What a two-helix binder meets on a single-stranded DNA-binding protein

The surface covered here is a patch of strands and loops, rich in arginine, with two exposed tryptophans, a proline and a few scattered acids. It belongs to a single-stranded DNA-binding protein, a protein that coats and protects unwound DNA. The binder is a 63-residue miniprotein that lays two helices across the patch. Every structure and every outcome below is a model's prediction; none is a laboratory result.

Target sequence: MKERITIVGNVAATPELRRMPSGDAVVSFRVGVTERRQDRQTSQWVDGRTSWYRVSAYRGLAENIHRSIGSGERVFVSGRFSLQEWETDTKKGVSAEIEAEAVGHDLRWGTTVYTRTGARSEDSAGHDASHPAGPVDDDGWAAPGAVGEEARVGATPF

Starting binder sequence: SEERRAVLREFLREFRRTIRREAREQARAMGADVAPVFEELMAQDRAFYERLLRRYLRERFGQ

Modelled complex:
Amino acid sequence: MKERITIVGNVAATPELRRMPSGDAVVSFRVGVTERRQDRQTSQWVDGRTSWYRVSAYRGLAENIHRSIGSGERVFVSGRFSLQEWETDTKKGVSAEIEAEAVGHDLRWGTTVYTRTGARSEDSAGHDASHPAGPVDDDGWAAPGAVGEEARVGATPF
Amino acid sequence: SEERRAVLREFLREFRRTIRREAREQARAMGADVAPVFEELMAQDRAFYERLLRRYLRERFGQ
């Protein structure tokens, strides 16, 4: 039985991409979730215990994670949760695993530039605006009605 | 077969390399020695990587 969980934490090492013989991408990385605790003596908030999760993802999500997420970055992860027992000669423990269904940056700590999967660079050379470089089509979310008549002629809203 | 064993060796080499990289980063953050962190991470991830390897072999060589 696998339940769903959402965590927010920091990526440890940069996710590495692997490819299966089928061509499917797989990514695996660790996310640390650190508690904040109020110190009884100083009343200041300090870092407490860190819980570590092994996160895996597949196919398109894995490719986007690999291209988007790096070491130390703060992320949300949502997916199917499981526990795995492990042991060495001297220790035993339980590891948390998440098969991710969604991953994104925690925007409390920085900004991002969104590019829809499979989108080409905005190449509306017929528009009178200069040939755009970079993420000028960042409004890929807008419904056709949300950007009015300019969206229909290739203009991007701001 | 010999081909299957070669794939197994390469997969295990990559697994160890990946975990060693992660162990170095975690050990640095903790101020700890890399070797015990590596051993622990290898144990923690063994089940995940065994499942991944089984899928890899199935896709490469059939069920």

In the starting model, helix 1 of the binder brings E22 to the target's R30 and R54, while R17 and R21 pair with the target's E16. On helix 2, D45 also meets the target's R30 and R54, E40 pairs with K91, and R51 with E97. Between these charges, the binder's F48 sits on the target's S28 and S56, L52 on M20 and V26, and Y56 on M20 and P21. Each variant below changes the parent, meaning the best design so far, which at first is the starting binder.

1. Thinking about Q26E for the binder: worth it? Not for binding; no real change is predicted. On helix 1, Q26 only grazes the target's W52. E26 forms a salt bridge with the target's R30, but the binder's E22 loses its own bridge to that arginine. The likely reading is that one acid replaces another as R30's partner, with little net gain. The parent stays.

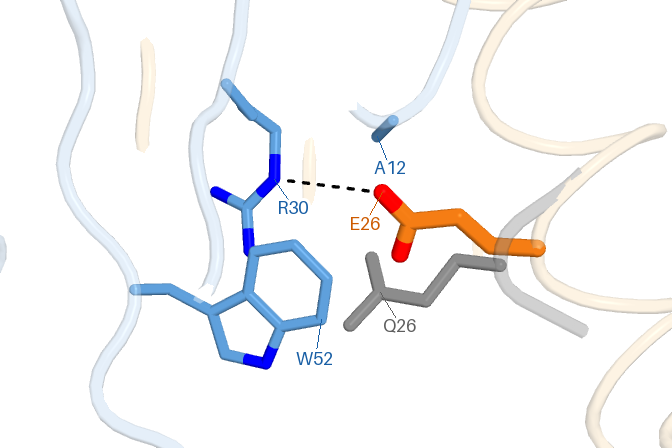
Q26E, with the old side chain in gray, the new one in orange and the target's A12, R30 and W52 in blue. The close-ups each come from a single predicted structure, whose polar contacts are dashed; the text goes by what most predictions agree on, which may be fewer bonds.

2. Is binding to the target preserved in the E59F variant? No, it is predicted to be greatly reduced. Near the end of helix 2, E59 hydrogen-bonds to the target's S22, side chain and backbone, and rests against P21. F59 keeps only packing against S22, and the binder's R55 loses its packing on M20. Phenylalanine's side chain cannot hydrogen-bond, which probably explains part of the drop. The parent stays.

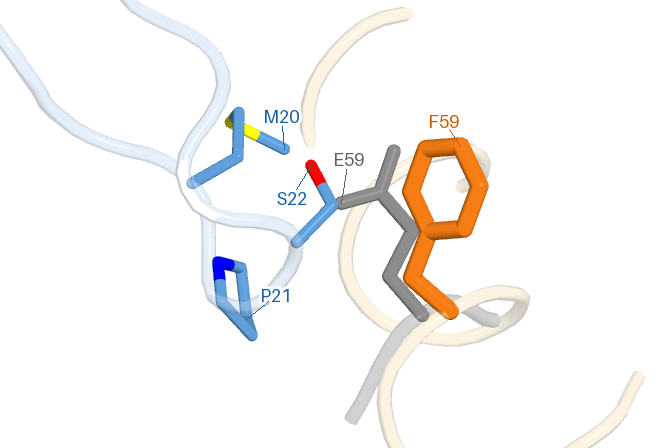
E59F beside the target's M20, P21 and S22.

3. How would F48Y/R55Y change the binder's engagement with the target? It is predicted to weaken it. Both positions are on helix 2. Y48 still packs on the target's S28 and S56, as F48 does. R55 has a salt bridge with the target's D24; Y55 has a hydrogen bond to D24 instead and gains packing on P157 and F158. Meanwhile L52 of the binder loses M20. Swapping a charged partner for a neutral one may contribute, but the two mutations cannot be separated here. The parent stays.

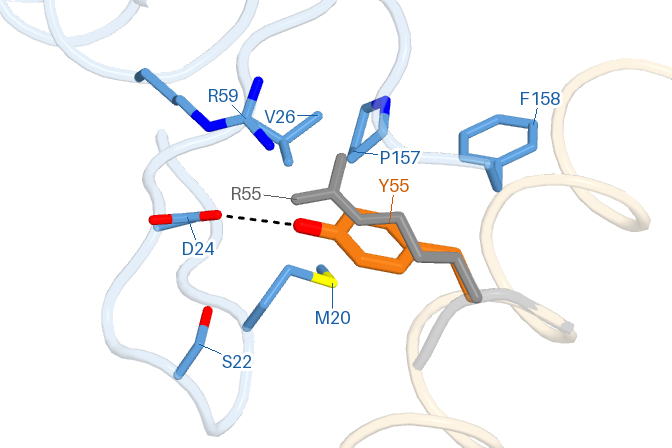
R55Y, with the target's M20, D24, R59, P157 and F158 among the residues drawn.

4. Does the E39Y/R55G variant bind the target less well than the parent? Yes, far less well, by prediction. E39, at the start of helix 2, packs against the target's T88, and R55 bridges to D24 and covers M20. In the variant the model settles on no reliable placement for either new residue, so there are no new contacts to interpret. Glycine has no side chain to replace arginine's contacts, and it tends to loosen helices, which may matter here. Neither mutation can be blamed alone, and the parent stays.

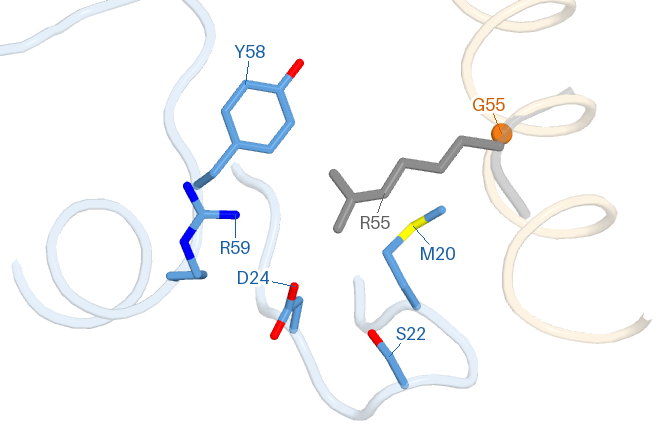
R55G, with the variant laid onto the earlier design's pose, near the target's M20, D24 and R59.

5. Is R55A/R60F likely to strengthen binding? No, it is probably neutral. A55 gives up the salt bridge with the target's D24 and only grazes M20. Five residues along helix 2, R60 lightly touches the target's P21, whereas F60 packs firmly against it. The new hydrophobic contact may offset the lost charge pair, though the paired test cannot show that. The parent stays.

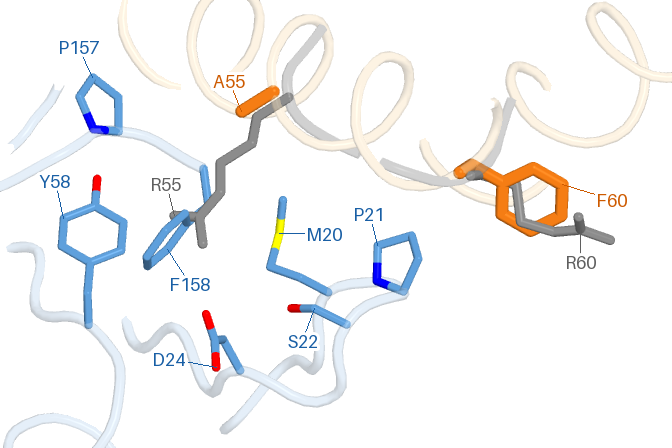
R55A/R60F, with the target's M20, P21 and D24 among the residues drawn.

6. Thinking about R17M/E22A for the binder: worth it? Not for binding; the prediction is about level. Both mutations remove charge from helix 1. R17 loses its bridge to the target's E16, with M17 finding no lasting contact, and E22 loses its bridges to R30 and R54, with A22 only brushing A13. In return, the binder's E25 packs on A12, while Q26 and A29 pack on W52. Those added contacts may make up for the missing charge pairs. The parent stays.

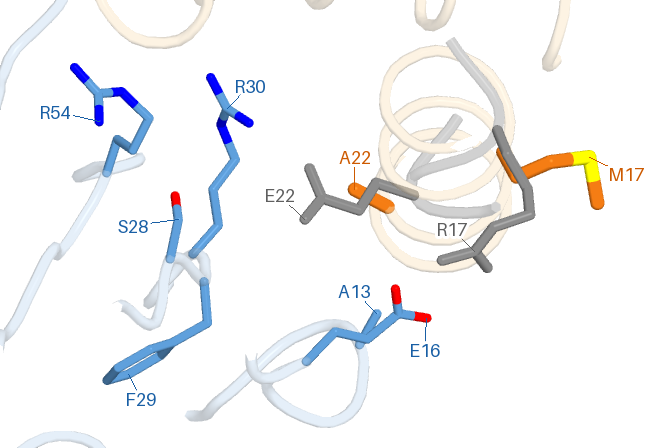
E22A/R17M, with the target's E16, R30 and R54 among the residues drawn.

7. Is binding to the target preserved in the F48T/E59I variant? No, a large loss is predicted. F48 fills the middle of helix 2's contact, over the target's S28 and S56, and E59 holds S22 near the helix's end. The model gives neither T48 nor I59 a dependable position. Threonine is much smaller than phenylalanine, and isoleucine cannot form E59's hydrogen bonds, so both changes plausibly hurt. How much each contributes is unknown. The parent stays.

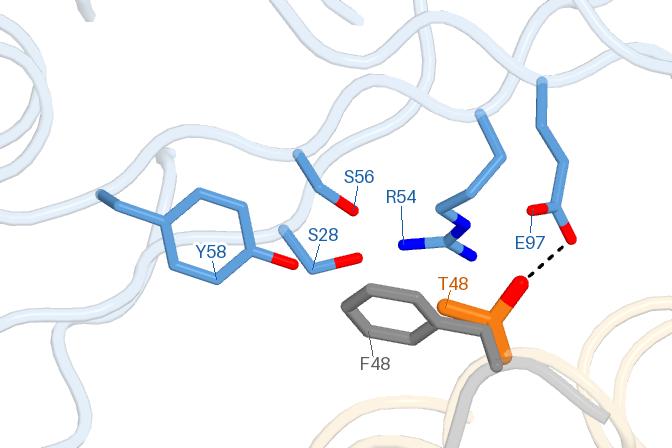
F48T, with the target's S28, R54 and S56 among the residues drawn.

8. How would E39T change the binder's engagement with the target? It is predicted to leave it essentially unchanged. E39 packs against the target's T88 at the start of helix 2, and the shorter T39 only skims it. The contact appears to be peripheral, since losing most of it costs nothing noticeable in the prediction. The parent stays.

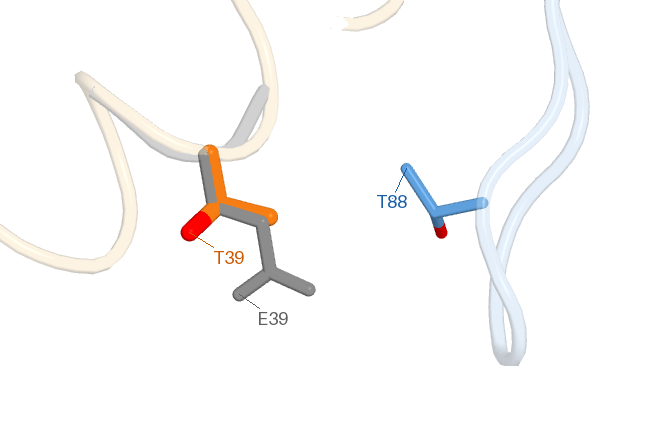
E39T beside the target's T88, with the old binder laid onto the new pose.

9. Does the T18N/D45L variant bind the target less well than the parent? Yes, less well, according to the model. On helix 1, T18 hydrogen-bonds to the target's E16 and R18; N18 merely packs on E16. On helix 2, D45 bridges to R30 and R54, and L45 only grazes S28 and R54. New hydrogen bonds from the binder's Q26 to R30 and R51 to Q84 do not rescue the result. An uncharged leucine cannot pair with arginines, a likely part of the loss, but T18N may share in it. The parent stays.

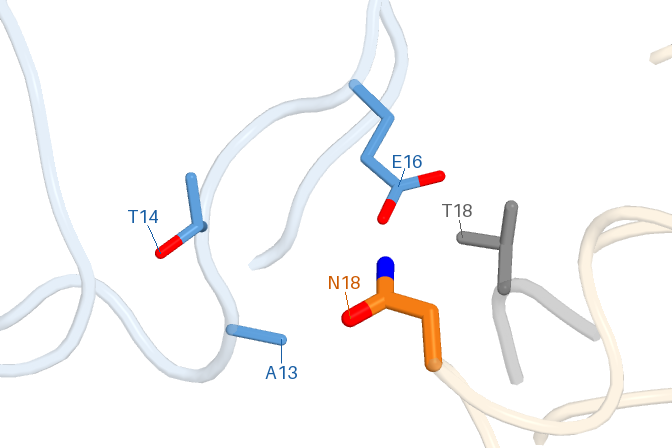
T18N beside the target's A13, T14 and E16, with the old binder laid onto the new pose.

10. Is E14A likely to strengthen binding? No, it is probably neutral. E14, on helix 1, reaches the target's R18 through a hydrogen bond from its backbone, and A14 makes the same one. Because the side chain is not what makes this contact, trimming it would be expected to matter little. The parent stays.

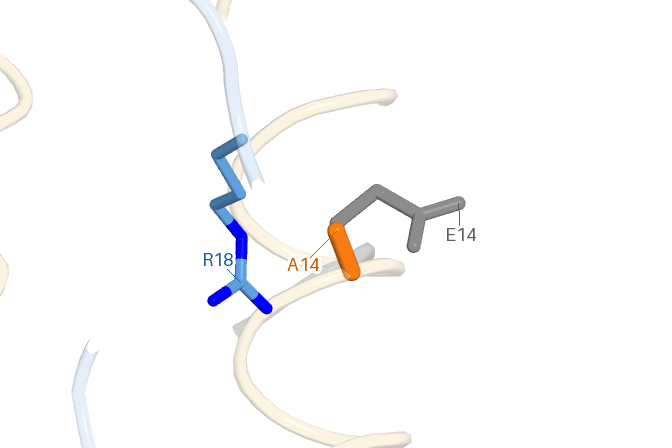
E14A beside the target's R18.

11. Thinking about R21K/Q44Y for the binder: worth it? Not for binding; no clear change is expected. On helix 1, K21 keeps the salt bridge with the target's E16 but loses R21's hydrogen bond to the backbone of T14. On helix 2, Y44 gives up Q44's hydrogen bond to R30, still packs on W86, and adds S95 along with hydrogen bonds to the backbone of W52 and A96. These gains and losses may roughly cancel. The parent stays.

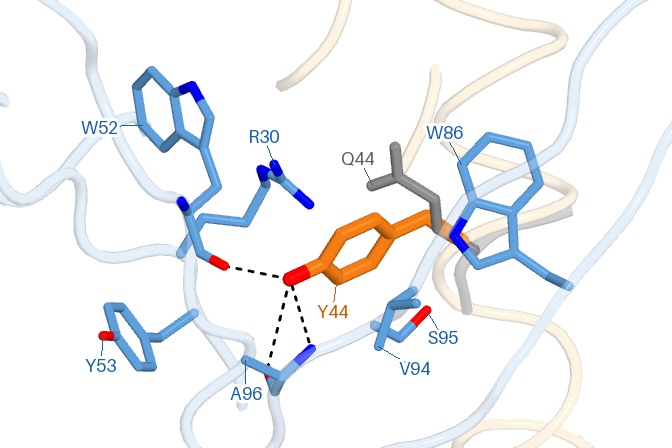
Q44Y, with the target's R30, W52, W86, S95 and A96 among the residues drawn.

12. Is binding to the target preserved in the E22R variant? No, it is predicted to be reduced. E22 on helix 1 bridges to the target's R30 and R54. R22 finds no lasting partner on the target. Here a positive charge replaces a negative one next to two arginines, so repulsion is a reasonable inference. The parent stays.

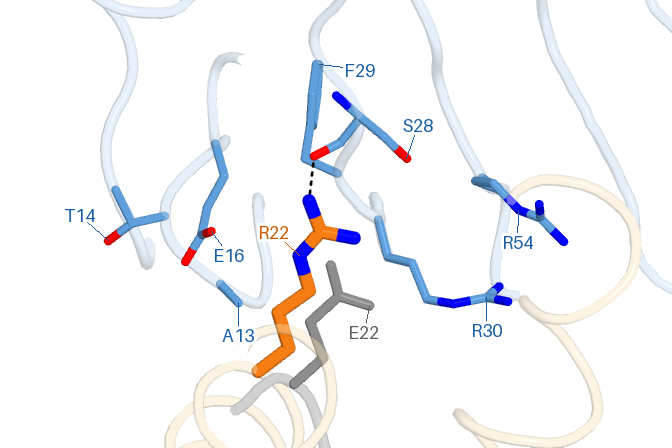
E22R, with the target's E16, R30 and R54 among the residues drawn.

13. How would R21N/F48W change the binder's engagement with the target? By prediction, hardly at all. N21 keeps a hydrogen bond to the target's E16 but loses R21's salt bridge there and its bond to the backbone of T14. W48 still covers S28 and S56, and its larger ring system also reaches V26 and R54. The wider aromatic contact may compensate for the weaker polar one. The parent stays.

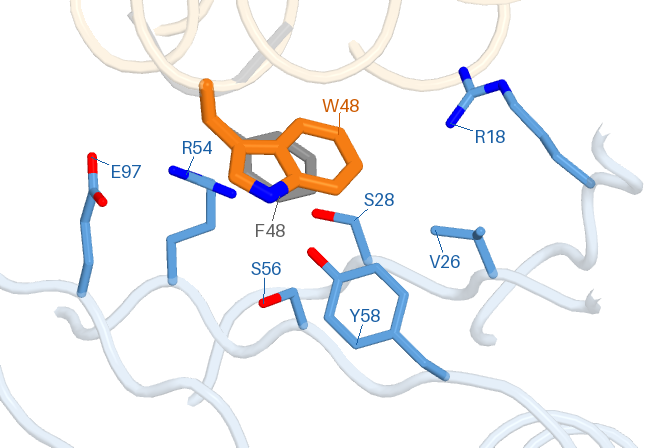
F48W, with the target's V26, S28, R54 and S56 among the residues drawn.

14. Does the A29V variant bind the target less well than the parent? No, it is predicted to bind far better. A29, near the end of helix 1, has no steady contact with the target; V29 packs on W52. The binder's Q26 now packs there too, and E25 packs on A12. E22 exchanges its salt bridge with R30 for packing against it. Valine's extra hydrophobic bulk beside a tryptophan probably helps, though so large a gain is more than these contacts alone explain. A29V is carried forward in the new parent.

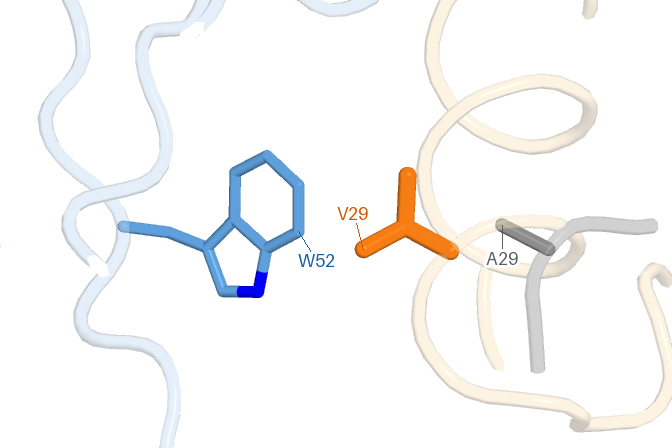
A29V beside the target's W52.

15. Is Q26Y/A43E likely to strengthen binding? No, it probably weakens it greatly. Y26 keeps packing on the target's W52 and adds a hydrogen bond to it, but the binder's V29 loses its own packing there. On helix 2, E43 packs on W86, as A43 does, and also on T88. The bulkier tyrosine may crowd V29 away from W52, but the contacts do not fully account for the size of the drop, or say which mutation drives it. The A29V parent stays.

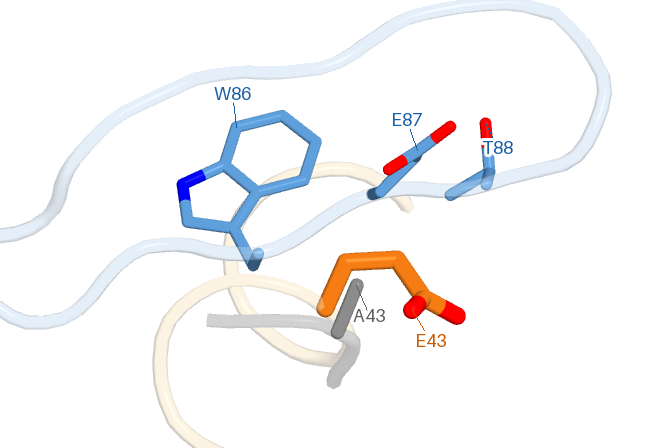
A43E beside the target's W86, E87 and T88.

16. Thinking about Q26E for the binder, now alongside V29: worth it? Not for binding; again the prediction barely moves. E26 keeps Q26's packing on the target's W52 and adds a salt bridge with R30. The binder's E22 gains a bridge to R54, while D45 loses its bridge to R30. As before, the acids seem to share the same arginines differently, without a clear net gain. The parent stays.

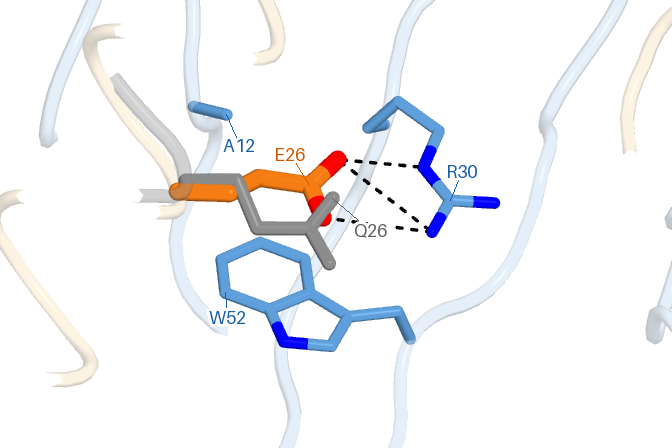
Q26E, in the parent carrying A29V, beside the target's A12, R30 and W52.

17. Is binding to the target preserved in the F15Q variant? Yes, essentially preserved, by prediction. F15 on helix 1 only grazes the target's R18. Q15 hydrogen-bonds to R18 and to the backbone of S28, and the binder's F11 gains packing on R19 and M20. However, R21 loses its contacts with T14 and E16. New polar contacts in one place may be paid for by lost ones in another. The parent stays.

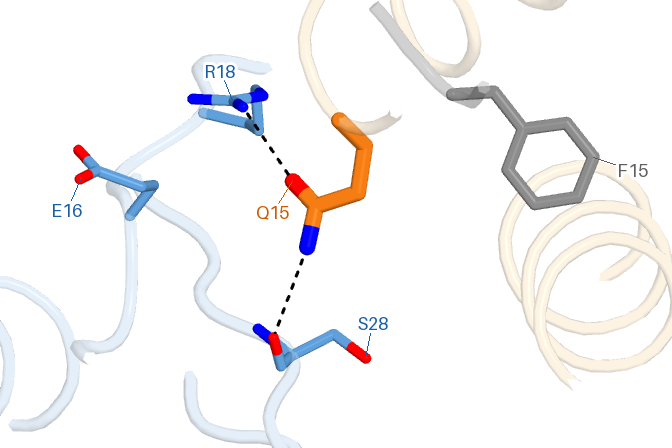
F15Q beside the target's E16, R18 and S28.

18. How would F48L/R55M change the binder's engagement with the target? It is predicted to weaken it. In this parent F48 packs on the target's S28, R54 and S56; L48 keeps only R54. M55 just grazes M20 and cannot replace R55's salt bridge with D24. A smaller, non-aromatic side chain at 48 and a lost charge at 55 may both count, but they are not separated. The parent stays.

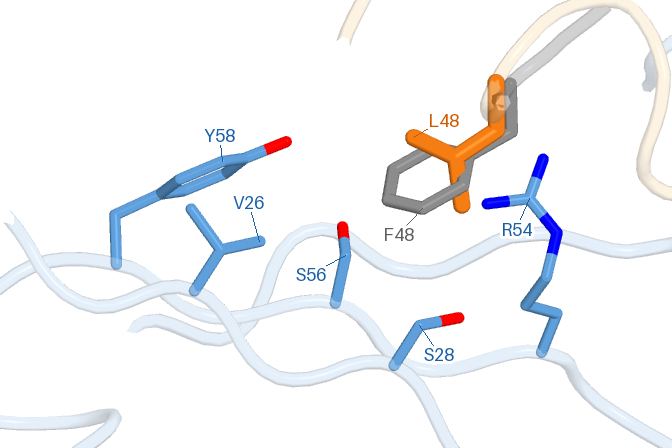
F48L, with the target's V26, S28, R54 and S56 among the residues drawn.

19. Does the Q26E/L41I variant bind the target less well than the parent? No, it is predicted to bind better. E26 packs on the target's R30 and W52 and bridges to R30. On helix 2, I41 packs on R30, just as L41 does. Elsewhere, the binder's E14 gains a bridge to R18 and E22 one to R54. Q26E alone is neutral in this same parent, so the gain seems to need L41I, although the near-identical contact at 41 does not show why. Both mutations are carried forward.

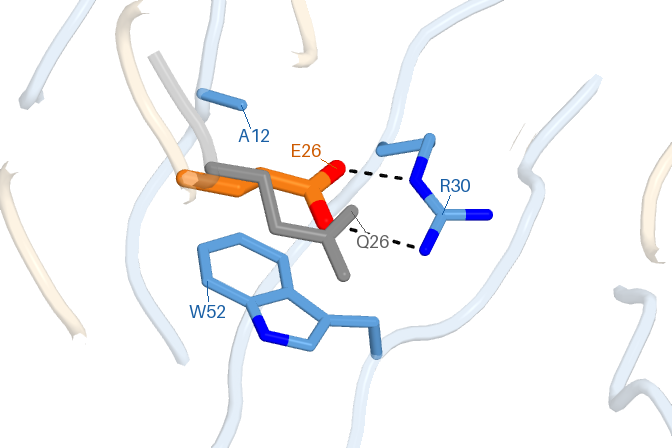
Q26E, from the variant that also carries L41I, beside the target's A12, R30 and W52.

The overall best is therefore the starting binder with A29V, Q26E and L41I, predicted to bind far better than the start.

Final binder sequence: SEERRAVLREFLREFRRTIRREAREEARVMGADVAPVFEEIMAQDRAFYERLLRRYLRERFGQ

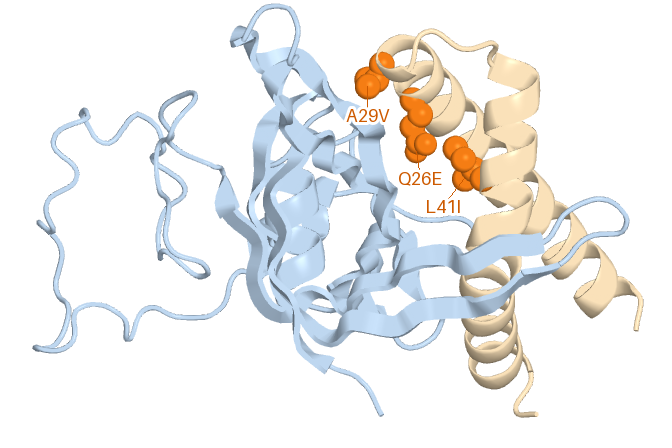
The whole final complex, with the target in pale blue, the binder in pale orange and the side chains that differ from the start as orange spheres.

What does this target want from a binder? The predictions favor acids facing its arginines. At binder position 22, near the target's R30 and R54, glutamate suits the site and arginine does not; alanine is tolerated, at least together with R17M. Aspartate at 45 meets the same pair, and its replacement by leucine accompanies a loss, with T18N also present. Glutamate at 26 is neutral by itself and part of a gain beside isoleucine at 41.

The target's W52 favors a compact hydrophobic side chain: valine at 29 is the clearest single improvement. At 48, over S28 and S56, the predictions favor a large aromatic. Tryptophan holds level, while leucine and threonine accompany losses. Tyrosine does too, so aromaticity alone may not be enough, though every change at 48 came with another mutation.

At the far end of helix 2, glutamate at 59 looks important for S22, and phenylalanine there is costly even as a lone change. Arginine at 55 pairs with D24, yet the evidence is mixed: tyrosine, glycine and methionine appear in weaker variants, while alanine is tolerated alongside phenylalanine at 60. Positions 14, 15 and 39 look forgiving, as alanine, glutamine and threonine respectively leave the prediction level. Position 21 also tolerates lysine or asparagine in the pairs tried.

What to avoid, then, is positive charge at 22, loss of the polar group at 59, and small side chains at 48. An added contact is not enough by itself: several variants gain one and stay level, often as another is lost nearby.